# A minibinder against a short-subunit dehydrogenase

The target was a short-subunit dehydrogenase involved in D-alanine esterification of teichoic acids, or possibly one domain of it: MLRGGNQILITGGATGIGLELAKLFVADGNQVAICGRDRDRLEAANHSVPQLRTIVADISKEDDRQRLRETMDAELPNLNVLINNAGTLKVCDLTDPAYLLQLQNEIATNFFGPLSLTAICFPDFRLNRARWS

The starting design was a 66-residue minibinder: MPKITGPLVVAVFDGKIILYYRDENGNLHVETYDVEKDKDISISSIAEAIRKVMKGLSPENVVYRR

The binder's first strand paired with the target's backbone at N80, L82 and N84. Its side chains reached a patch formed by target T118, F122 and F125, while the binder's helix lay along the target helix bearing E20, L21, F25 and D28.

Every structure and outcome here came from computation, so each was a plausible prediction, untested by experiment. Each mutant was made from, and compared with, the incumbent, the best design so far. Substitutions always name binder residues.

## The paired strand and its flanks

The first mutant combined R22L and M54F. Binder R22 had hydrogen-bonded to the backbone of target R126, and the methionine had rested on target F25 and V81. The predicted change in binding was a large decrease. Leucine touched target D124 and F125 but could not supply that hydrogen bond, phenylalanine reached further to target M1 and R3, and the binder shifted. Either substitution could have been responsible.

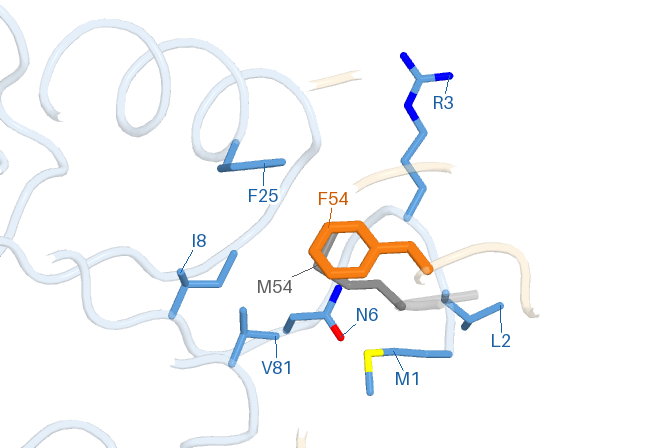
M54F near target M1, R3, F25 and V81, with the old side chain gray, the new one orange and target residues blue. The close-ups each come from a single predicted structure, whose polar contacts are dashed; the description keeps to bonds found in a majority of the models.

Next came V10R and A11V. Binder V10 had paired with target L82 and N84 and leaned on I83, while the alanine grazed N84. In summary, this was a major predicted setback. No reliable binding arrangement emerged, perhaps because a long, charged arginine suited the hydrophobic spot beside target I83 poorly.

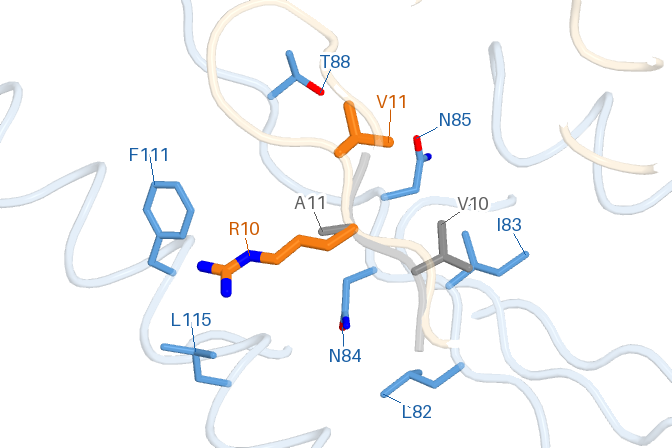
V10R and A11V, laid onto the earlier pose, near target L82, I83 and N84.

P7M with M54F replaced a proline lying against target N80, F122 and F125, and the methionine against F25 and V81. Basically, the pair pushed predicted binding far downward. The binder could not be placed with confidence. Losing proline's rigidity or adding a bulky ring might each have disturbed the fit.

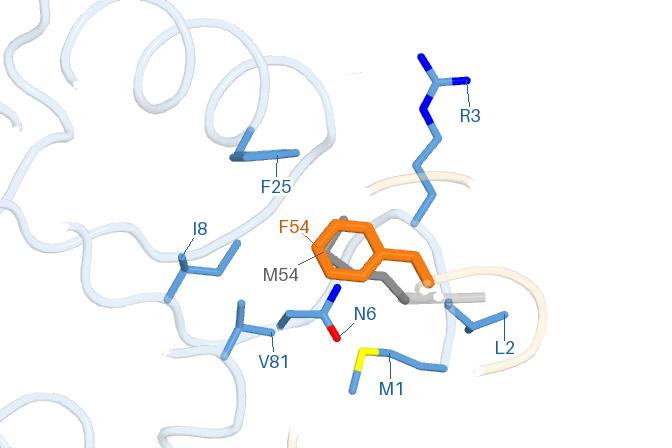
M54F beside target M1, F25 and V81.

## The helix and the charged rim

I46L and R51Q both fell in the binder's helix. The isoleucine had touched target L21, and the arginine had formed a salt bridge with target D28, close to the like-charged R3. Computed binding showed a large decrease. Leucine only brushed target I17 and L21, while glutamine hydrogen-bonded to D28. Looser packing and lost charge pairing probably mattered, and binder R66 also lost its salt bridge to target D73.

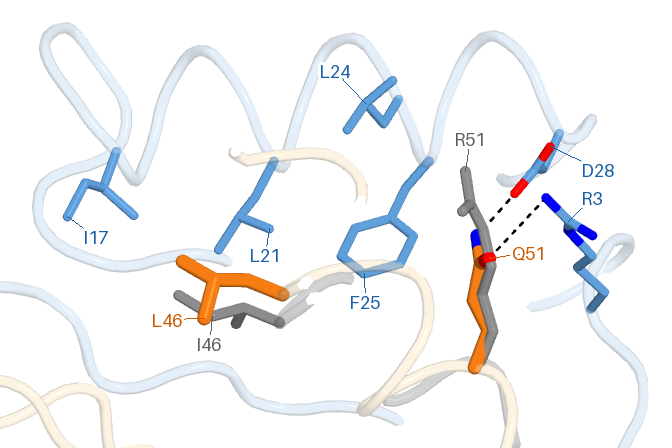
R51Q and I46L near target R3, I17, L21 and D28.

R51N changed that same bridging arginine, now alongside V62E, whose valine had touched target N80. This amounted to a predicted setback. Asparagine scarcely reached target D28, glutamate found no stable partner, and binder R66 again lost its bridge. As with glutamine, a shorter, neutral side chain seemed a poor replacement for arginine, though neither was tried alone.

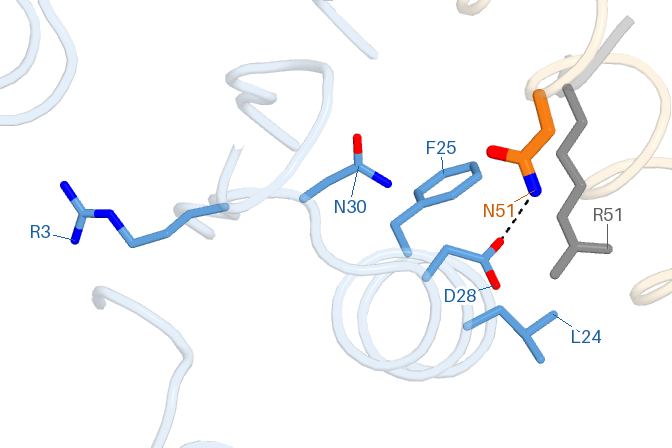
R51N near target R3, F25 and D28.

## The strand and surrounding loops

V10Y, E31F and L57N changed the valine on target I83, a glutamate without a steady contact, and a leucine that skimmed target N6, N80 and V81. Together they drove modelled binding sharply down. No dependable pose remained, and tyrosine may have been too large to let the strands pair.

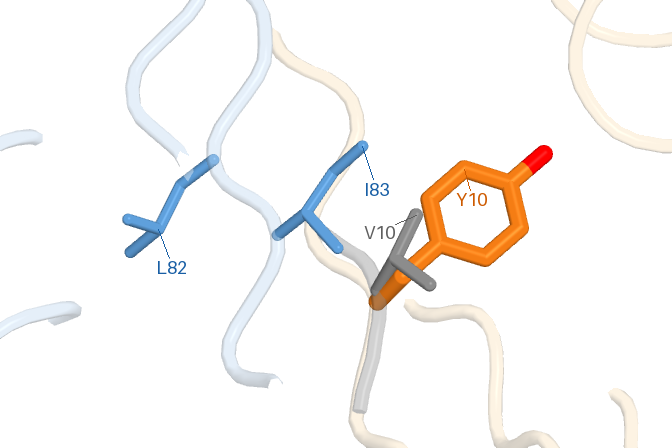
V10Y beside target L82 and I83.

Then came D14L, I18V and R65K. The aspartate had grazed target L89, the isoleucine had no lasting target contact, and the arginine had brushed target R69, C121 and P123. The predicted change in binding was essentially none, so the incumbent stayed. Leucine settled against target L89 and lysine against D73, contacts that apparently added little overall.

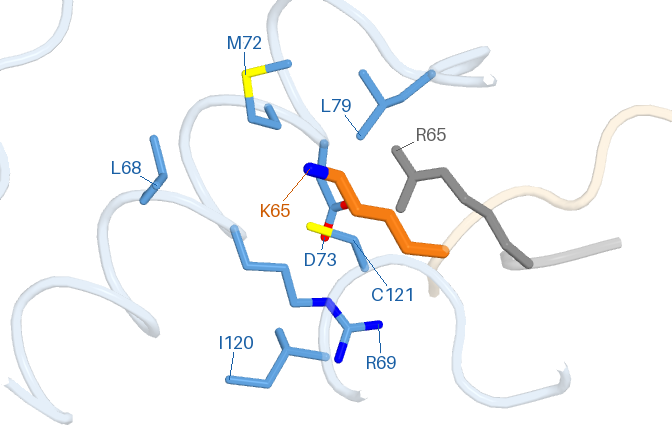
R65K near target R69, D73 and C121.

V10H and R66V replaced the valine on target I83 and the arginine bridging to target D73. The computed result was a severe setback, with no trustworthy placement. Histidine, like arginine and tyrosine, was larger and more polar than valine, which suggested a tight, hydrophobic space at binder position 10.

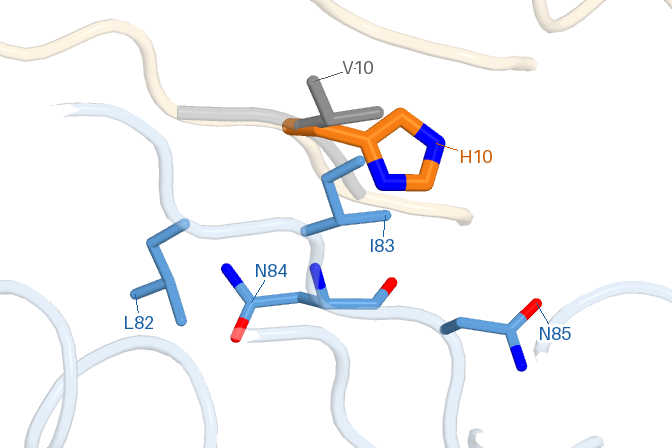
V10H near target L82, I83 and N84.

## The ends of the helix

I43D and K55I changed an isoleucine resting on target E20 and a lysine that just reached target L2. Basically, they pushed predicted binding upward, and this mutant became the incumbent, carrying both forward. The pose shifted: aspartate met target G16 and I17, and the new isoleucine met M1 and R3. Binder L8, S44 and I46 gained target M1, E20 and I17 respectively, although some earlier packing disappeared. Aspartate may have suited the start of the target helix, where backbone amides favor negative charge, while isoleucine offered target M1 a hydrophobic partner. Their contributions could not be separated.

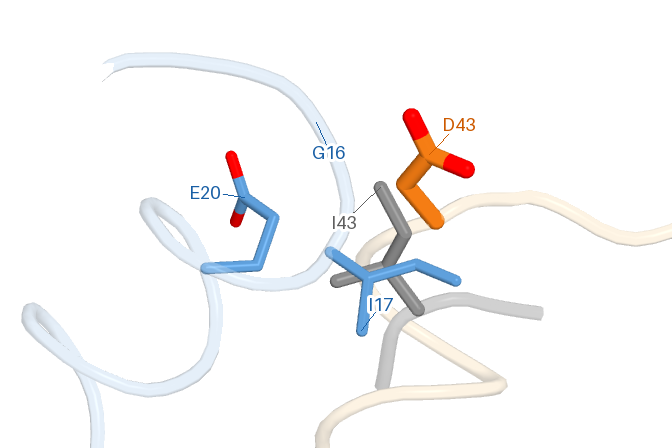
I43D near target G16, I17 and E20, with the old binder laid onto the new pose.

## The aromatic patch and the target's N-terminus

V9E, S44E and A47V followed. Binder V9 had nestled against target T118, F122 and F125, the serine against E20, and the alanine against E20 and L21. Predicted binding fell steeply. Binder E9 hydrogen-bonded to target N84 and T118 but left F122, binder E44 only grazed target L24, and the new valine lay on L21 and L24. Putting a charge into a greasy patch probably cost more than the hydrogen bonds returned.

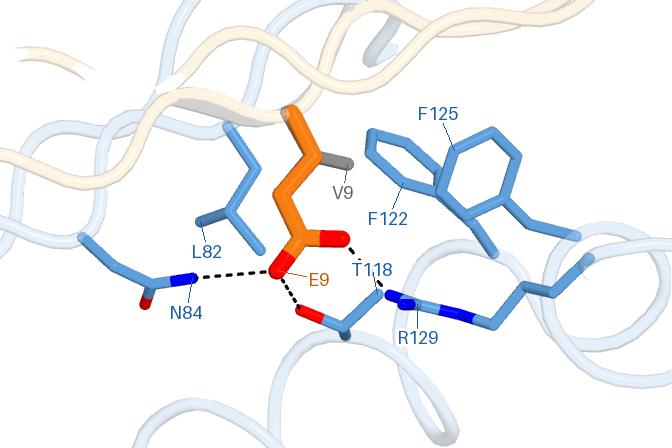
V9E among target N84, T118, F122 and F125.

P7M, R22V and S44N altered the proline on target F122 and F125, the arginine now bonded to the F125 backbone, and the serine on E20. In sum, this was a large predicted setback. Asparagine hydrogen-bonded to target E20 and valine touched F125, but methionine left the aromatic rings. In the shifted pose, binder V9 and Y20 also lost target F125, suggesting that the whole patch had loosened.

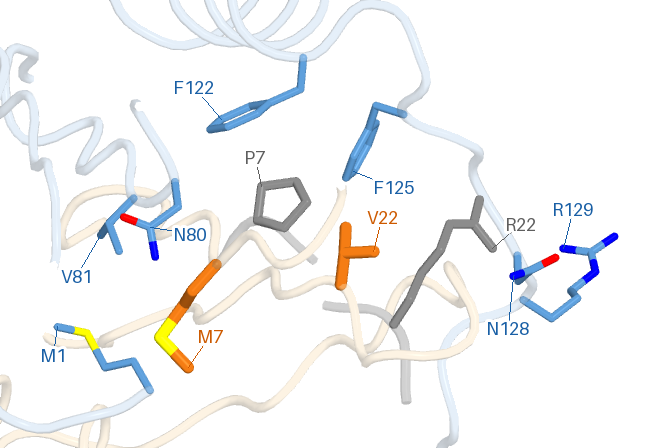
P7M and R22V near target N80, F122 and F125.

The next mutant carried L8I, R22L and the reversion I55K. Binder L8 had paired with target N80 and L82 and touched M1, the arginine had held the F125 backbone, and binder I55 had covered target M1 and R3. These sent expected binding far lower. The position 8 pairing survived, the new leucine touched target F125, and lysine kept M1. But the binder moved and its positions 8 and 54 lost target M1, a likely cost alongside the missing arginine bond.

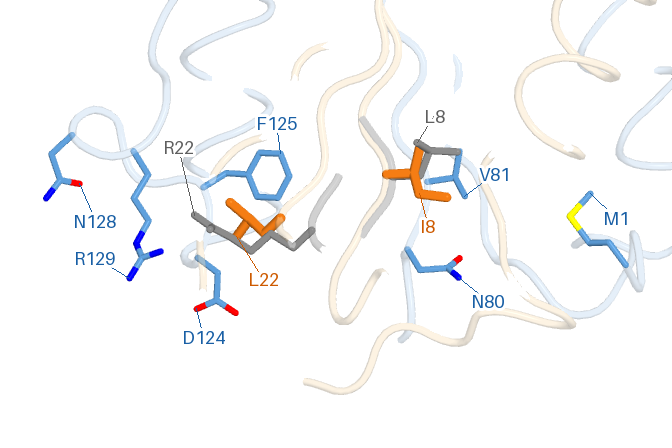
L8I and R22L near target M1, N80 and F125.

V9Y, V10I and R22S replaced the valine in the aromatic patch, the valine on target I83, and the backbone-binding arginine. The modelled change was a large decrease in binding. Tyrosine lay instead against target N84 and P114, isoleucine kept I83, and serine hardly reached F125. Backbone bonds from binder positions 8, 10 and 12 were lost, as though added bulk had pried the strands apart.

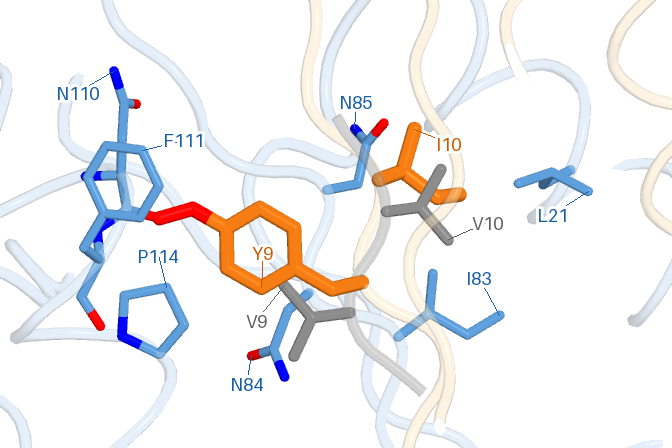
V9Y and V10I near target I83, N84 and P114, with the old binder laid onto the new pose.

P7V, L8D and M54Q changed the proline on target F122 and F125, the leucine on M1, and the methionine on M1, F25 and I83. Overall, the prediction was a heavy setback. No convincing pose was found, plausibly because hydrophobic anchors had become polar.

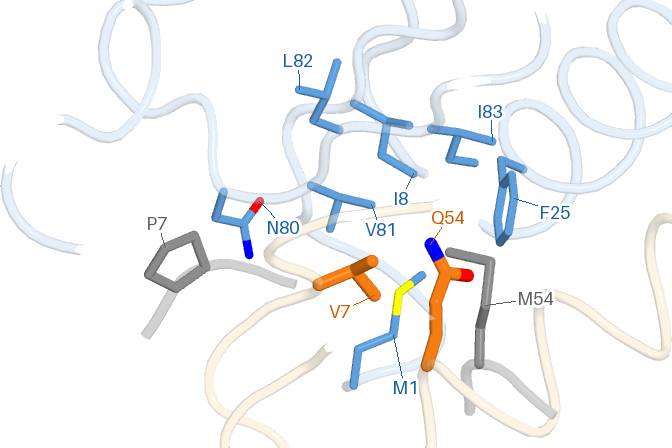
M54Q and P7V, laid onto the earlier pose, near target M1, F25, N80 and I83.

L8V, V12L and M54A altered the same leucine and methionine, plus a valine that paired with target N84 and touched N85. In essence, they pushed computed binding a long way down. Binder positions 8 and 12 kept their partners, while alanine held target M1 but lost F25 and I83. With phenylalanine and glutamine also appearing only in poorer mutants, position 54 seemed to need length, flexibility and hydrophobicity together.

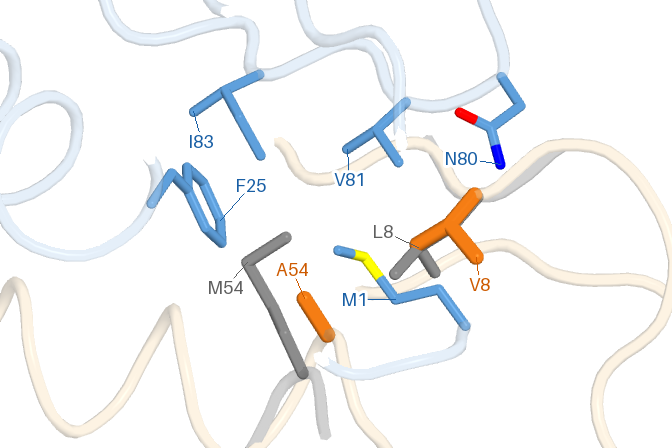
L8V and M54A near target M1, F25 and I83.

V9W and S44N replaced the valine on target T118, F122 and F125 and the serine on E20. Predicted binding decreased greatly. Tryptophan touched target L82 and hydrogen-bonded to T118 but lost F122, asparagine had no steady partner, and the pose moved. Like tyrosine, tryptophan was probably too big here.

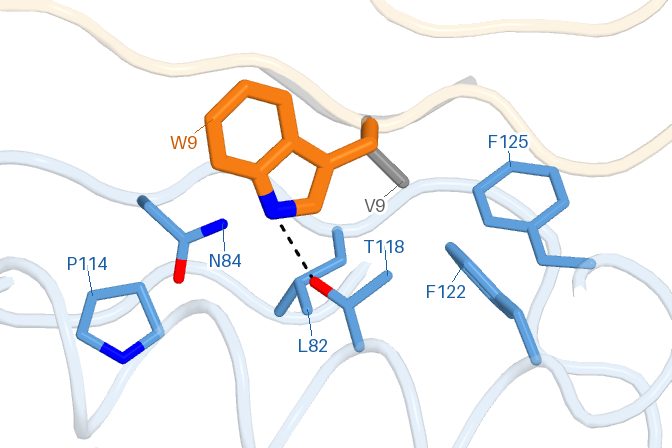
V9W among target L82, T118, F122 and F125.

## The edges of the site

A11E, F13I and H29Q changed an alanine that grazed target N84, a phenylalanine that grazed N110, and a histidine without steady target contact. In summary, this was a predicted improvement, and all three passed into the new incumbent. Isoleucine packed against target L89 and N110, and binder D14 gained target L89. Glutamate only brushed target N84 and P114, and glutamine stayed unengaged. A compact, branched side chain may have fitted position 13 better than a ring, though no mutant isolated it.

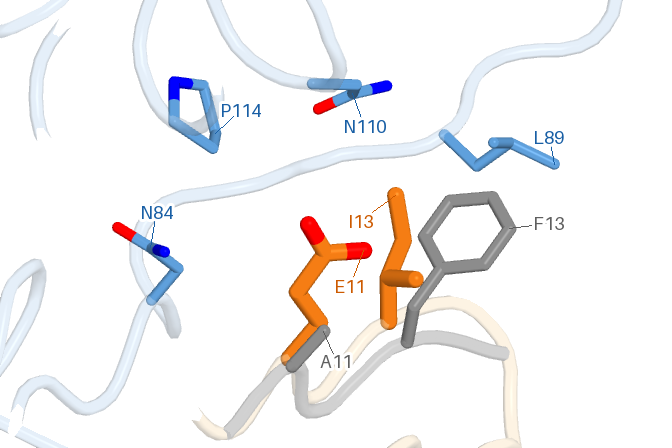
F13I and A11E near target N84, L89, N110 and P114.

N27E, T32V and P59A all replaced residues lacking persistent target contact. Basically, they moved predicted binding downward. Their replacements made no such contact either, so the contacts did not explain the result.

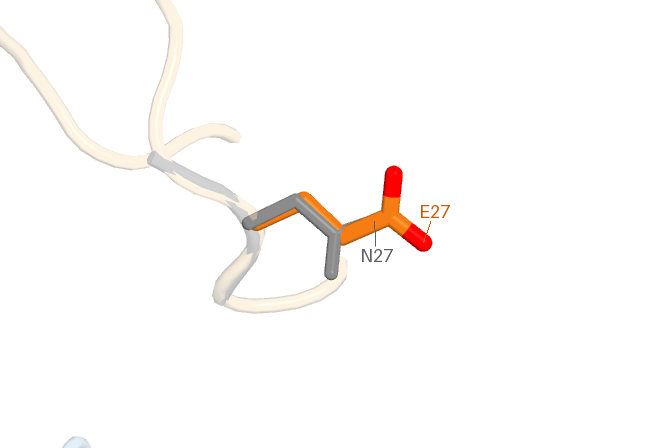
N27E, with no target residue close enough to draw.

D43K and S44Y changed the aspartate on target G16 and I17 and the serine on E20. The expected change in binding was a large decrease. Lysine formed a salt bridge with target E20 but left G16, and tyrosine moved to L24. Binder I4 and D14 also lost target M1 and L89. The bridge apparently could not replace the close fit of shorter side chains.

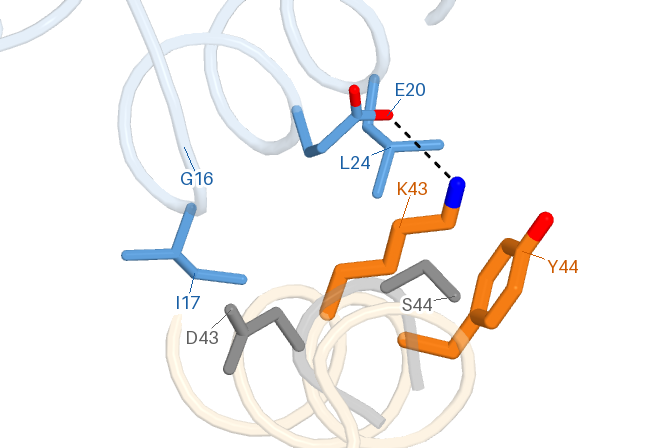
D43K and S44Y near target G16, I17, E20 and L24.

## The whole interface

The best design carried A11E, F13I, H29Q, I43D and K55I, had a confidently modelled interface, and was predicted to bind far better than the start: MPKITGPLVVEVIDGKIILYYRDENGNLQVETYDVEKDKDISDSSIAEAIRKVMIGLSPENVVYRR

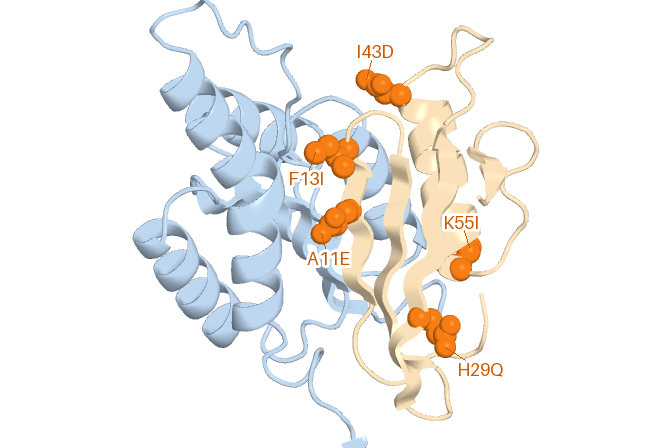
The final complex, with the target pale blue, the binder pale orange and side chains that differ from the start as orange spheres.

So what did this target want? Substitutions always came in groups, so each preference remained an inference. The predictions favored a binder strand paired with target N80, L82 and N84, with small hydrophobic valines at positions 9 and 10 and a compact isoleucine at 13. Around target F122 and F125, they favored binder P7 for packing and R22 for its hydrogen bond to the target backbone.

Along the binder's helix, they favored short D43 and S44 near the start of the target helix, a positive R51 facing target D28, and a flexible M54 reaching target F25 and I83. Hydrophobic binder L8 and I55 suited target M1. They disfavored bulk or charge at binder positions 9 and 10, shortened or polar replacements for the hydrophobic anchors, and new hydrogen bonds or salt bridges gained at the expense of close packing.